Scientist: The target is a SinR family protein from an unclassified Bradyrhizobium, possibly just one domain: MSRFIVATDDMTKDQERAFLEYLKENRVGWWHYLKNLWLVDTTRSAFTAAAIRDKLADEIAPGVNLLVFRIDGTTDWAGMGPDDEKRSMFRWLLHNWKDPT

The starting binder is an antibody Fv, numbered sequentially along each chain: VH: EVQLVESGGGLVKPGGSLKLSCAASGFTFSDYWMSWVRQTPEKRLELVAHINPDGDYKYYPDTVKGRFTISRDNAKNTLYLQMSSLKSEDTAMYYCTRLIPFDDIMAYWGQGTTLTVSS VL: DIVMTQSHKFMSTSVGDRVSITCKASQDVDYALAWYQQRPGQSPKLLIYSDFLRFTGVPDRFTGSGSGTDFTFTISSVQAEDLAVYYCQQNFDLPYTFGGGTKLEIK

Structure prediction before any mutation:
């Protein structure tokens, strides 16, 4: 299980869609509630921060500034945003971004 | 091969109760979010219950909240829907669905079981 | 609740034609729009999710497009087995809601 934080400058809608297609081709779960932030969760051991950066920089979004962090396990988090039964910015995090233990 | 087989449907009078079952096979049942979706005689599709892999998070729309209970037995690879205080509006084909990992999309559907609520 | 509207309940077409089915959401549902096919006597089958991504095994003649509130499902070259009802569905907000369906008839 590998987890990544992907921070970017603004991407076009077409660039976001190309990134989403890349993630789905690699069977990767994603969270993109914030415009410039993606959370990525995968069972694939070959998926790396450098691979994500290269795909974005070389193919999907040339010229867009970005940074990719790998996280081993979970990280403490806190957020502010929609959080009720119908809409929750945090539901995916609570159910998918869990401690391995 | 993913298989979902619903059972337990039938004819029930208004105010009655019924429990549906869904036998799952061909995948690791305990890894997946599951849902019940119903199709009315008018062919409208409606989510009626949603449950996480561990069974500790459940969602119900207002139309069934308080009357329906979703549950799962991961040791038996079985999903359940306990329905009570049934109304004629609950008449539908009920489908068991398995969601895509990390997404809330109903990717696999059983063949359904029919509930008819009639006097 | 988010209301999903498919303005055409029926559409008629011929084998080989290109057909497009529309879906309108009552609010923005970007990246959370799915399309299902239900053939006569069968359960629904997922075709498209996340607005445009084809599910495993779905032929490339089926495509999804659009964003925000306005979405389109297109069959580039209709085949006889495409006789079905097509539903859109959003998974942006609970309850996840479906459009009313568009029945595609093949001449």
């Amino acid at each position: 299980m590998s987890r990544f934080i992907v921070a970017t400058d603004d991407m076009t809608k077409d660039q976001e869609r190309a990134f989403l297609e890349y993630l789905k081709e690699n069977r990767v779960g994603w969270w993109h509630y914030l415009k410039n932030l993606w959370l990525v969760d995968t069972t694939r051991s070959a998926f790396t921060a450098a691979a994500i950066r290269d795909k974005l920089a070389d193919e999907i979004a040339p010229g867009v500034n970005l940074l990719v962090f790998r996280i081993d396990g979970t990280t403490d988090w806190a957020g502010m945003g929609p959080d009720d039964e119908k809409r929750s910015m945090f539901r995916w995090l609570l159910h998918n971004w869990k401690d391995p233990t | 091969e993913v298989q979902l087989v619903e059972s337990g449907g039938g004819l029930v009078k208004p105010g009655g109760s019924l429990k549906l079952s869904c036998a799952a096979s061909g995948f690791t049942f305990s890894d997946y979010w599951m849902s019940w979706v119903r199709q009315t005689p008018e062919k409208r599709l409606e989510l009626v219950a949603h449950i996480n892999p561990d069974g500790d998070y459940k969602y119900y729309p207002d139309t069934v909240k308080g009357r329906f209970t979703i549950s799962r037995d991961n040791a038996k690879n079985t999903l359940y829907l306990q329905m009570s205080s049934l109304k004629s509006e609950d008449t539908a084909m009920y489908y068991c669905t398995r969601l895509i990992p990390f997404d809330d999309i109903m990717a696999y559907w059983g063949q359904g079981t029919t509930l008819t609520v009639s006097s | 609740d988010i209301v999903m509207t498919q303005s055409h309940k029926f559409m008629s077409t011929s084998v080989g034609d290109r057909v497009s089915i529309t879906c309108k959401a009552s609010q923005d549902v970007d990246y959370a729009l799915a399309w299902y096919q239900q053939r006569p006597g069968q359960s629904p089958k997922l075709l498209i999710y996340s607005d445009f991504l084809r599910f495993t095994g779905v032929p490339d003649r089926f495509t999804g497009s659009g964003s925000g509130t306005d979405f389109t499902f297109t069959i580039s070259s209709v085949q006889a087995e495409d006789l079905a009802v097509y539903y859109c569905q959003q998974n942006f907000d609970l309850p996840y809601t479906f459009g009313g369906g568009t029945k595609l008839e093949i001449k």

Where does it sit?

Colleague: The light-chain loops meet the target's helical face from K13 to K24 and its K86–R87 loop. The heavy-chain loops lie against target R91, W92 and H95, reaching strand residue G29. All structures and rankings here are computed, and no experiment supports them. Each step edits the best design so far, the template.

Scientist: Take light-chain Q27E and D30E. Q27 hydrogen-bonds to target R87, and D30 forms a salt bridge with target K13.

Colleague: The ranking holds level, so the template stays. E27 makes a salt bridge with R87, but E30 loses K13 and sits near the like charge of target E16. Gain and loss may cancel.

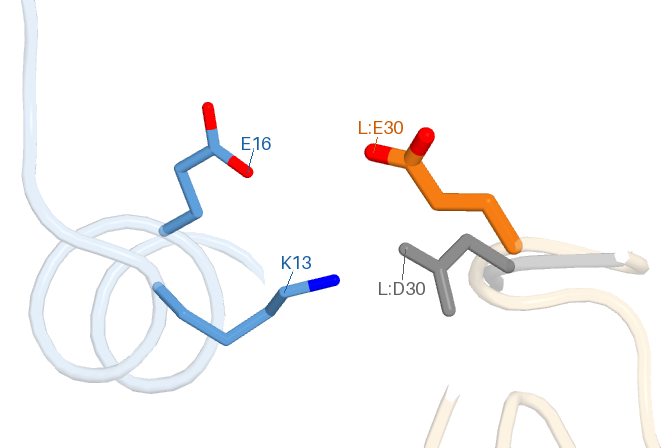
Light-chain D30E near target K13 and E16, with the old side chain gray, the new one orange and target residues blue. In every panel, a dashed line is a polar contact in that particular model; the description keeps to bonds found in a majority of the models.

Scientist: What about heavy-chain N52S with light-chain Y31R? N52 grazes target H95, while Y31 hydrogen-bonds to target E16 and rests against E16 and L20.

Colleague: It ties with the template, and neither edit is kept. S52 settles against H95. R31 keeps L20 and trades the E16 bond for one to target H32, perhaps an even exchange.

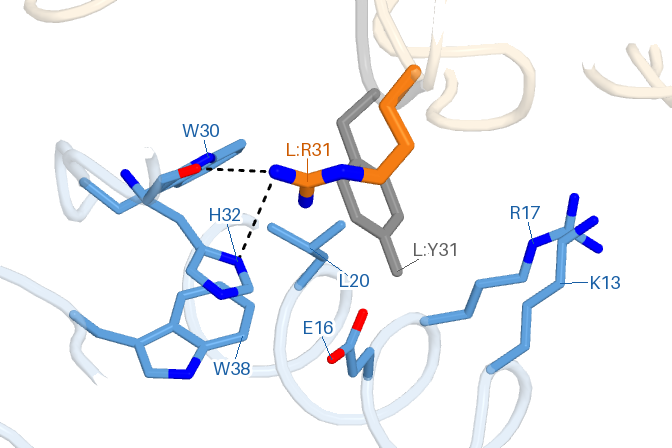
Light-chain Y31R among target E16, L20 and H32.

Scientist: And light-chain F52T with D93L? F52 in CDR-L2 lies across target R17, L20 and E21. D93 in CDR-L3 touches target K86 and forms a salt bridge with R87.

Colleague: That ranks far lower, with no reliable pose to inspect. Threonine probably cannot cover the helix as the ring does, but the edits' effects are inseparable.

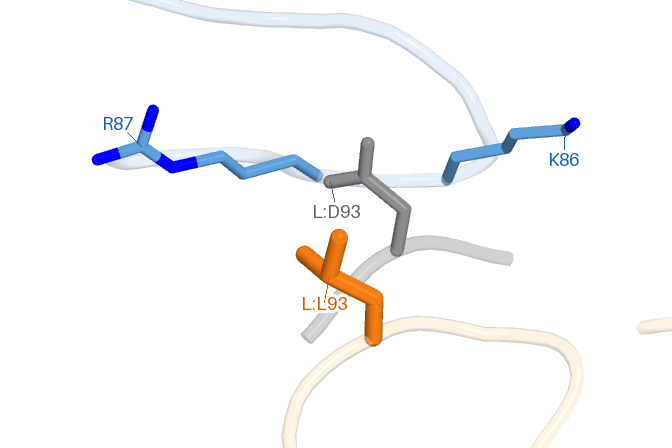
Light-chain D93L beside target K86 and R87.

Scientist: Suppose those same light-chain contacts meet F52G and D93Q?

Colleague: Again the design ranks far lower and has no dependable placement. Both pairs remove the ring and the acid, so neither loss is isolated.

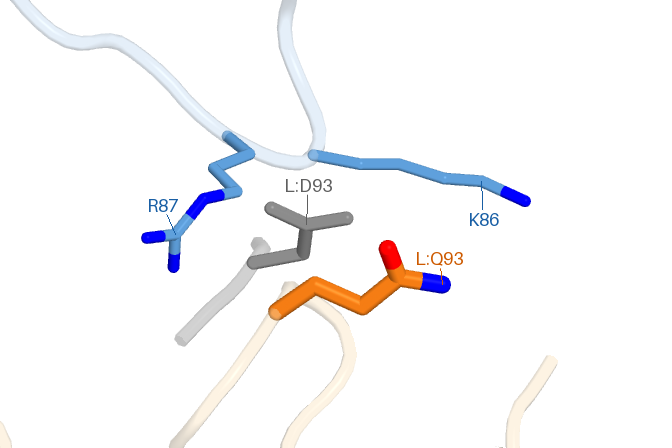
Light-chain D93Q beside target K86 and R87.

Scientist: How does heavy-chain N52S fare with Y57F, both in CDR-H2? N52 skims target H95; Y57 lies against target R91 and H95 and hydrogen-bonds to R91.

Colleague: The pair ranks higher and becomes the template. S52 nestles against H95, F57 keeps both neighbours without the hydrogen bond, and heavy-chain F102 now leans on target W92. A snug fit seems to matter more than the hydroxyl, though neither edit appears alone.

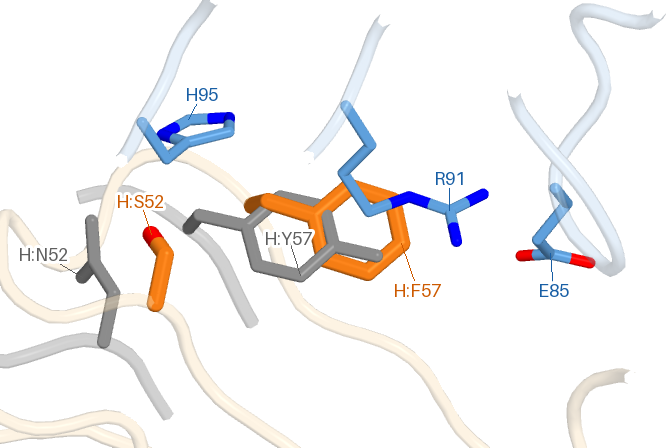
Heavy-chain Y57F and N52S with target E85, R91 and H95.

Scientist: Consider light-chain Y49R and L94S. Framework Y49 brushes target K24 and W30. L94 rests on target K86, and their backbones share a hydrogen bond.

Colleague: This ranks far lower, and no trustworthy pose emerges. Arginine might be repelled by K24, or serine might leave the hydrocarbon stem of K86 uncovered.

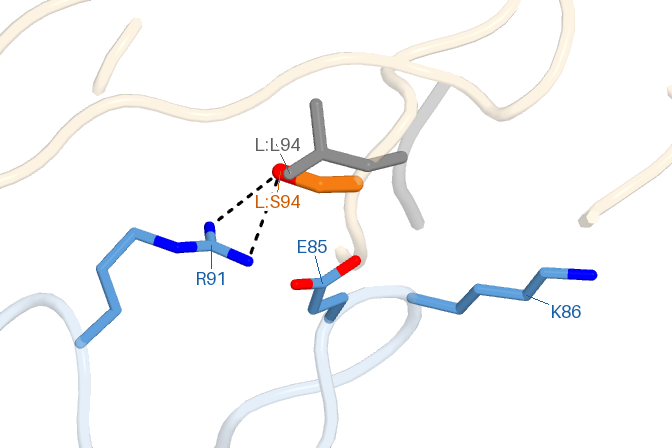
Light-chain L94S near target E85, K86 and R91.

Scientist: What of light-chain F52Y with F92L? F52 now covers target R17 and L20, and F92 leans on target R87.

Colleague: It ranks lower. L92 still meets R87, but Y52 shifts to target E21. Light-chain Y31 loses its hydrogen bond to target E16, and light-chain R54 its backbone bond to target K24, suggesting a disturbed fit along the helix.

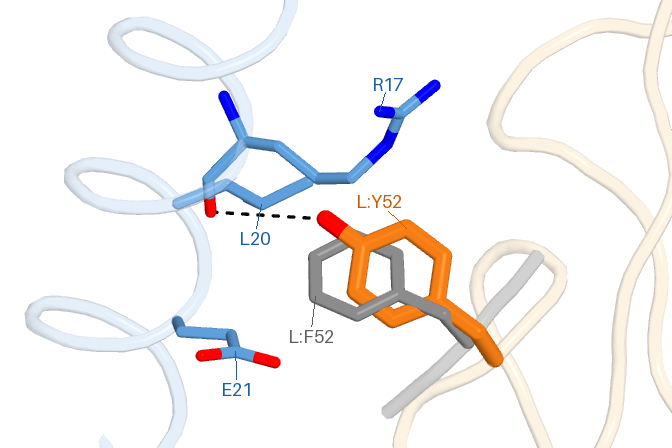
Light-chain F52Y against target R17, L20 and E21.

Scientist: And at those same light-chain positions, F52Y with F92Y?

Colleague: That too ranks below the template. Y92 stays on target R87 and adds a backbone hydrogen bond. However, Y52 holds target R17 without L20, and the same bonds to E16 and K24 disappear, which may outweigh the gain.

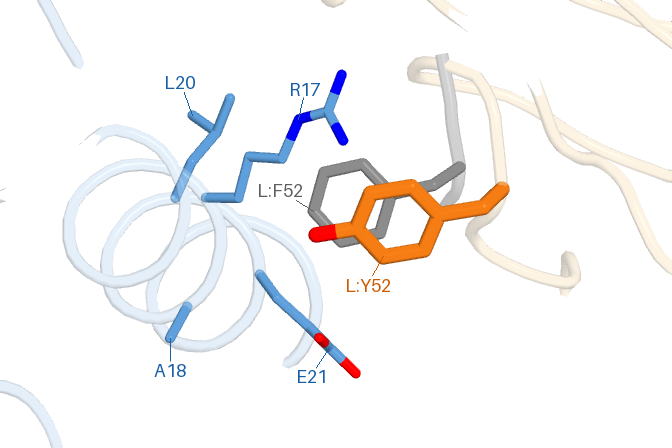
Light-chain F52Y with target R17, A18, L20 and E21.

Scientist: Pair light-chain F52Y with L53F, then. L53 sits against target E21 and K24.

Colleague: The result ranks lower, leaving the template unchanged. F53 keeps those contacts, and heavy-chain D103 gains bonds to target K24 and W30. Yet every F52Y design loses that position's contact with target L20, plus the same hydrogen bonds. I infer that the added hydroxyl fits poorly, although it always has a partner edit.

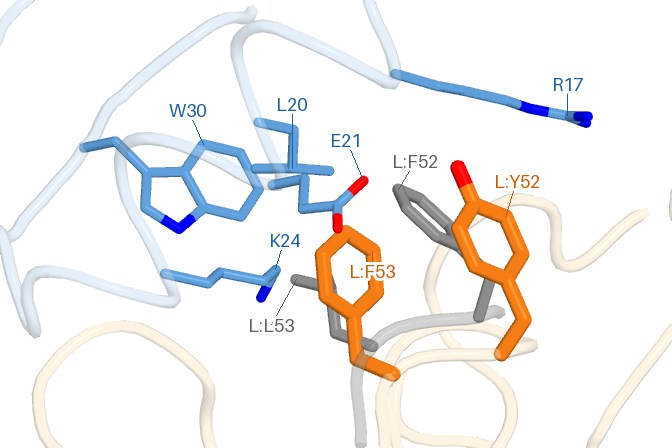
Light-chain L53F and F52Y along target R17, L20, E21, K24 and W30.

Scientist: What happens with heavy-chain W33P and D56T? W33 in CDR-H1 lies against target R91 and H95 and hydrogen-bonds to N96. D56 hardly reaches H95.

Colleague: They rank lower and are dropped. T56 remains peripheral, while P33 has no lasting contact. Proline offers neither the broad ring nor its hydrogen-bond donor, the likely cost.

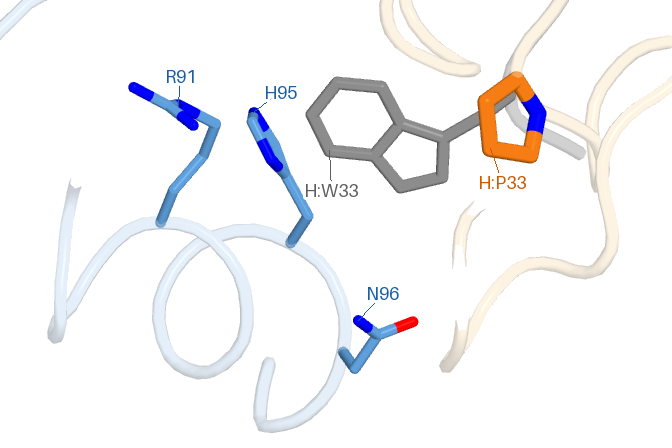
Heavy-chain W33P facing target R91, H95 and N96.

Scientist: How about heavy-chain D103N and light-chain D93E? D103 in CDR-H3 just reaches target W30, and D93 rests on target R87.

Colleague: This ranks higher, and both edits enter the template. N103 still only grazes W30, E93 lightly touches target K86 and R87, and light-chain F92 gains a backbone hydrogen bond to R87. Such small changes don't really explain the improvement.

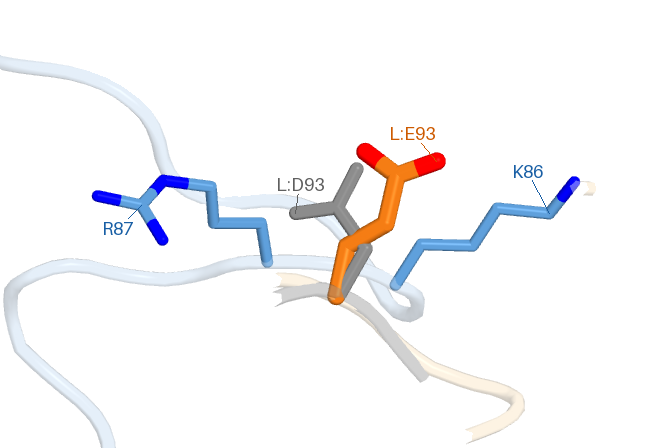
Light-chain D93E beside target K86 and R87.

Scientist: And heavy-chain D54N with F57N? D54 hydrogen-bonds to target H95 and forms a salt bridge with K98, while F57 covers target R91 and H95.

Colleague: Those rank lower. N54 has no steady partner and N57 only brushes H95. New bonds to R91, from heavy-chain D104 and light-chain Y96, apparently fail to make up for the lost charge and ring.

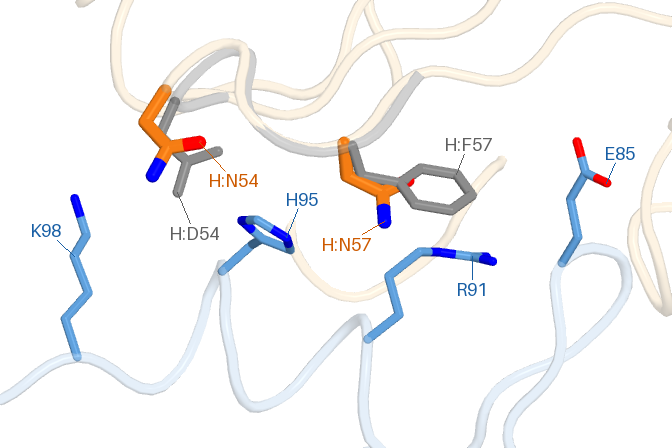
Heavy-chain F57N and D54N around target R91, H95 and K98.

Scientist: Take heavy-chain S52D and light-chain Y31F. S52 sits against target H95; Y31 hydrogen-bonds to target E16 and touches L20.

Colleague: The design ranks lower, so the template stands. F31 keeps L20 but has no hydroxyl for E16. D52 loses H95, as do heavy-chain D54 and F57, and heavy-chain W33 loses its bond to target N96. Another acid beside D54 may unsettle that loop, though either edit could contribute.

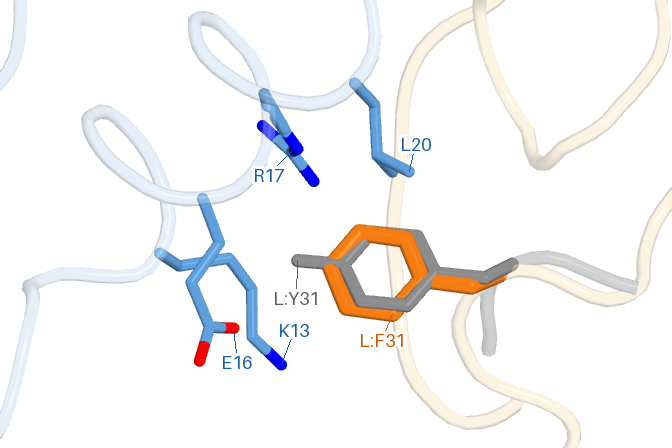
Light-chain Y31F with target K13, E16, R17 and L20.

Scientist: What about light-chain S50A and E93W? S50 in CDR-L2 skims target W30, and E93 has only glancing contact with target K86 and R87.

Colleague: It ranks higher and takes over as the template. A50 lies against W30, and W93 spreads across target Y33, P82, R87 and S88, while light-chain F92 lets go of R87. Both edits add nonpolar contact, plausibly the benefit. Evidently position 93 can do without an acid, which casts more suspicion on losing light-chain F52 in the earlier pairs.

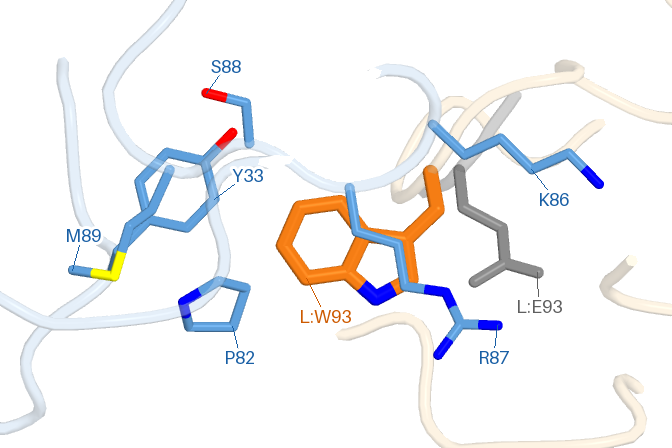
Light-chain E93W among target Y33, P82, R87 and S88.

Scientist: And heavy-chain F102N with light-chain L94Q? F102 in CDR-H3 presses on target G29 and W92; L94 has side-chain and backbone contact with target K86.

Colleague: That ranks lower and is set aside. Q94 preserves both interactions, but N102 moves to target W30. Heavy-chain P101 loses its backbone bond to target N96, and light-chain P95 leaves K86. The missing aromatic ring seems the likelier cause.

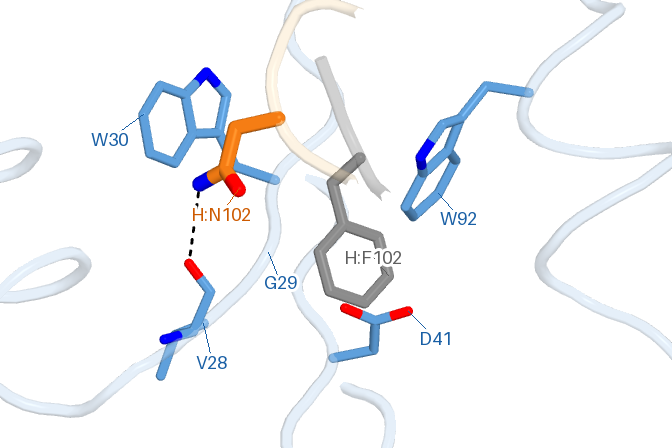
Heavy-chain F102N near target G29, W30 and W92.

Scientist: Which design comes out best overall?

Colleague: The one carrying heavy-chain N52S, Y57F and D103N with light-chain S50A and D93W. It ranks far higher than the start, with moderate confidence in its predicted interface. Its sequence is: VH: EVQLVESGGGLVKPGGSLKLSCAASGFTFSDYWMSWVRQTPEKRLELVAHISPDGDFKYYPDTVKGRFTISRDNAKNTLYLQMSSLKSEDTAMYYCTRLIPFNDIMAYWGQGTTLTVSS VL: DIVMTQSHKFMSTSVGDRVSITCKASQDVDYALAWYQQRPGQSPKLLIYADFLRFTGVPDRFTGSGSGTDFTFTISSVQAEDLAVYYCQQNFWLPYTFGGGTKLEIK

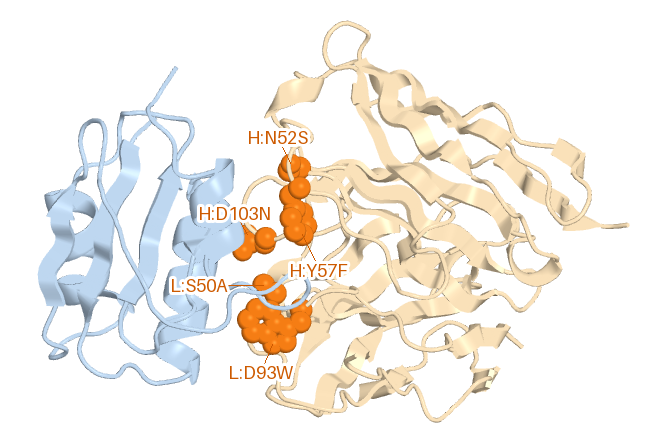
The final complex, with the target pale blue, the binder pale orange and side chains that differ from the start as orange spheres.

Scientist: So what does this target want from a binder?

Colleague: The predictions favor rings laid over its exposed side chains, with polar partners nearby. On the heavy chain, that means W33 and F57 around target R91 and H95, a small neutral S52 against H95, and F102 on target G29 and W92. Acidic D54 pairs with target K98, and neutral N103 meets target W30.

On the light chain, they favor F52 across target R17, L20 and E21, with Y31 covering L20 and bonding to E16. Small A50 suits target W30, bulky W93 spans target Y33, P82, R87 and S88, and L94 holds target K86 by side chain and backbone.

Since the edits come in pairs, individual preferences remain inferences. Still, the predictions argue against stripping away those rings, tyrosine at light-chain 52, an acid at heavy-chain 52, and light-chain Y49R combined with L94S. They also suggest that a basic neighbour need not call for an acid: beside target R87, the top design carries tryptophan.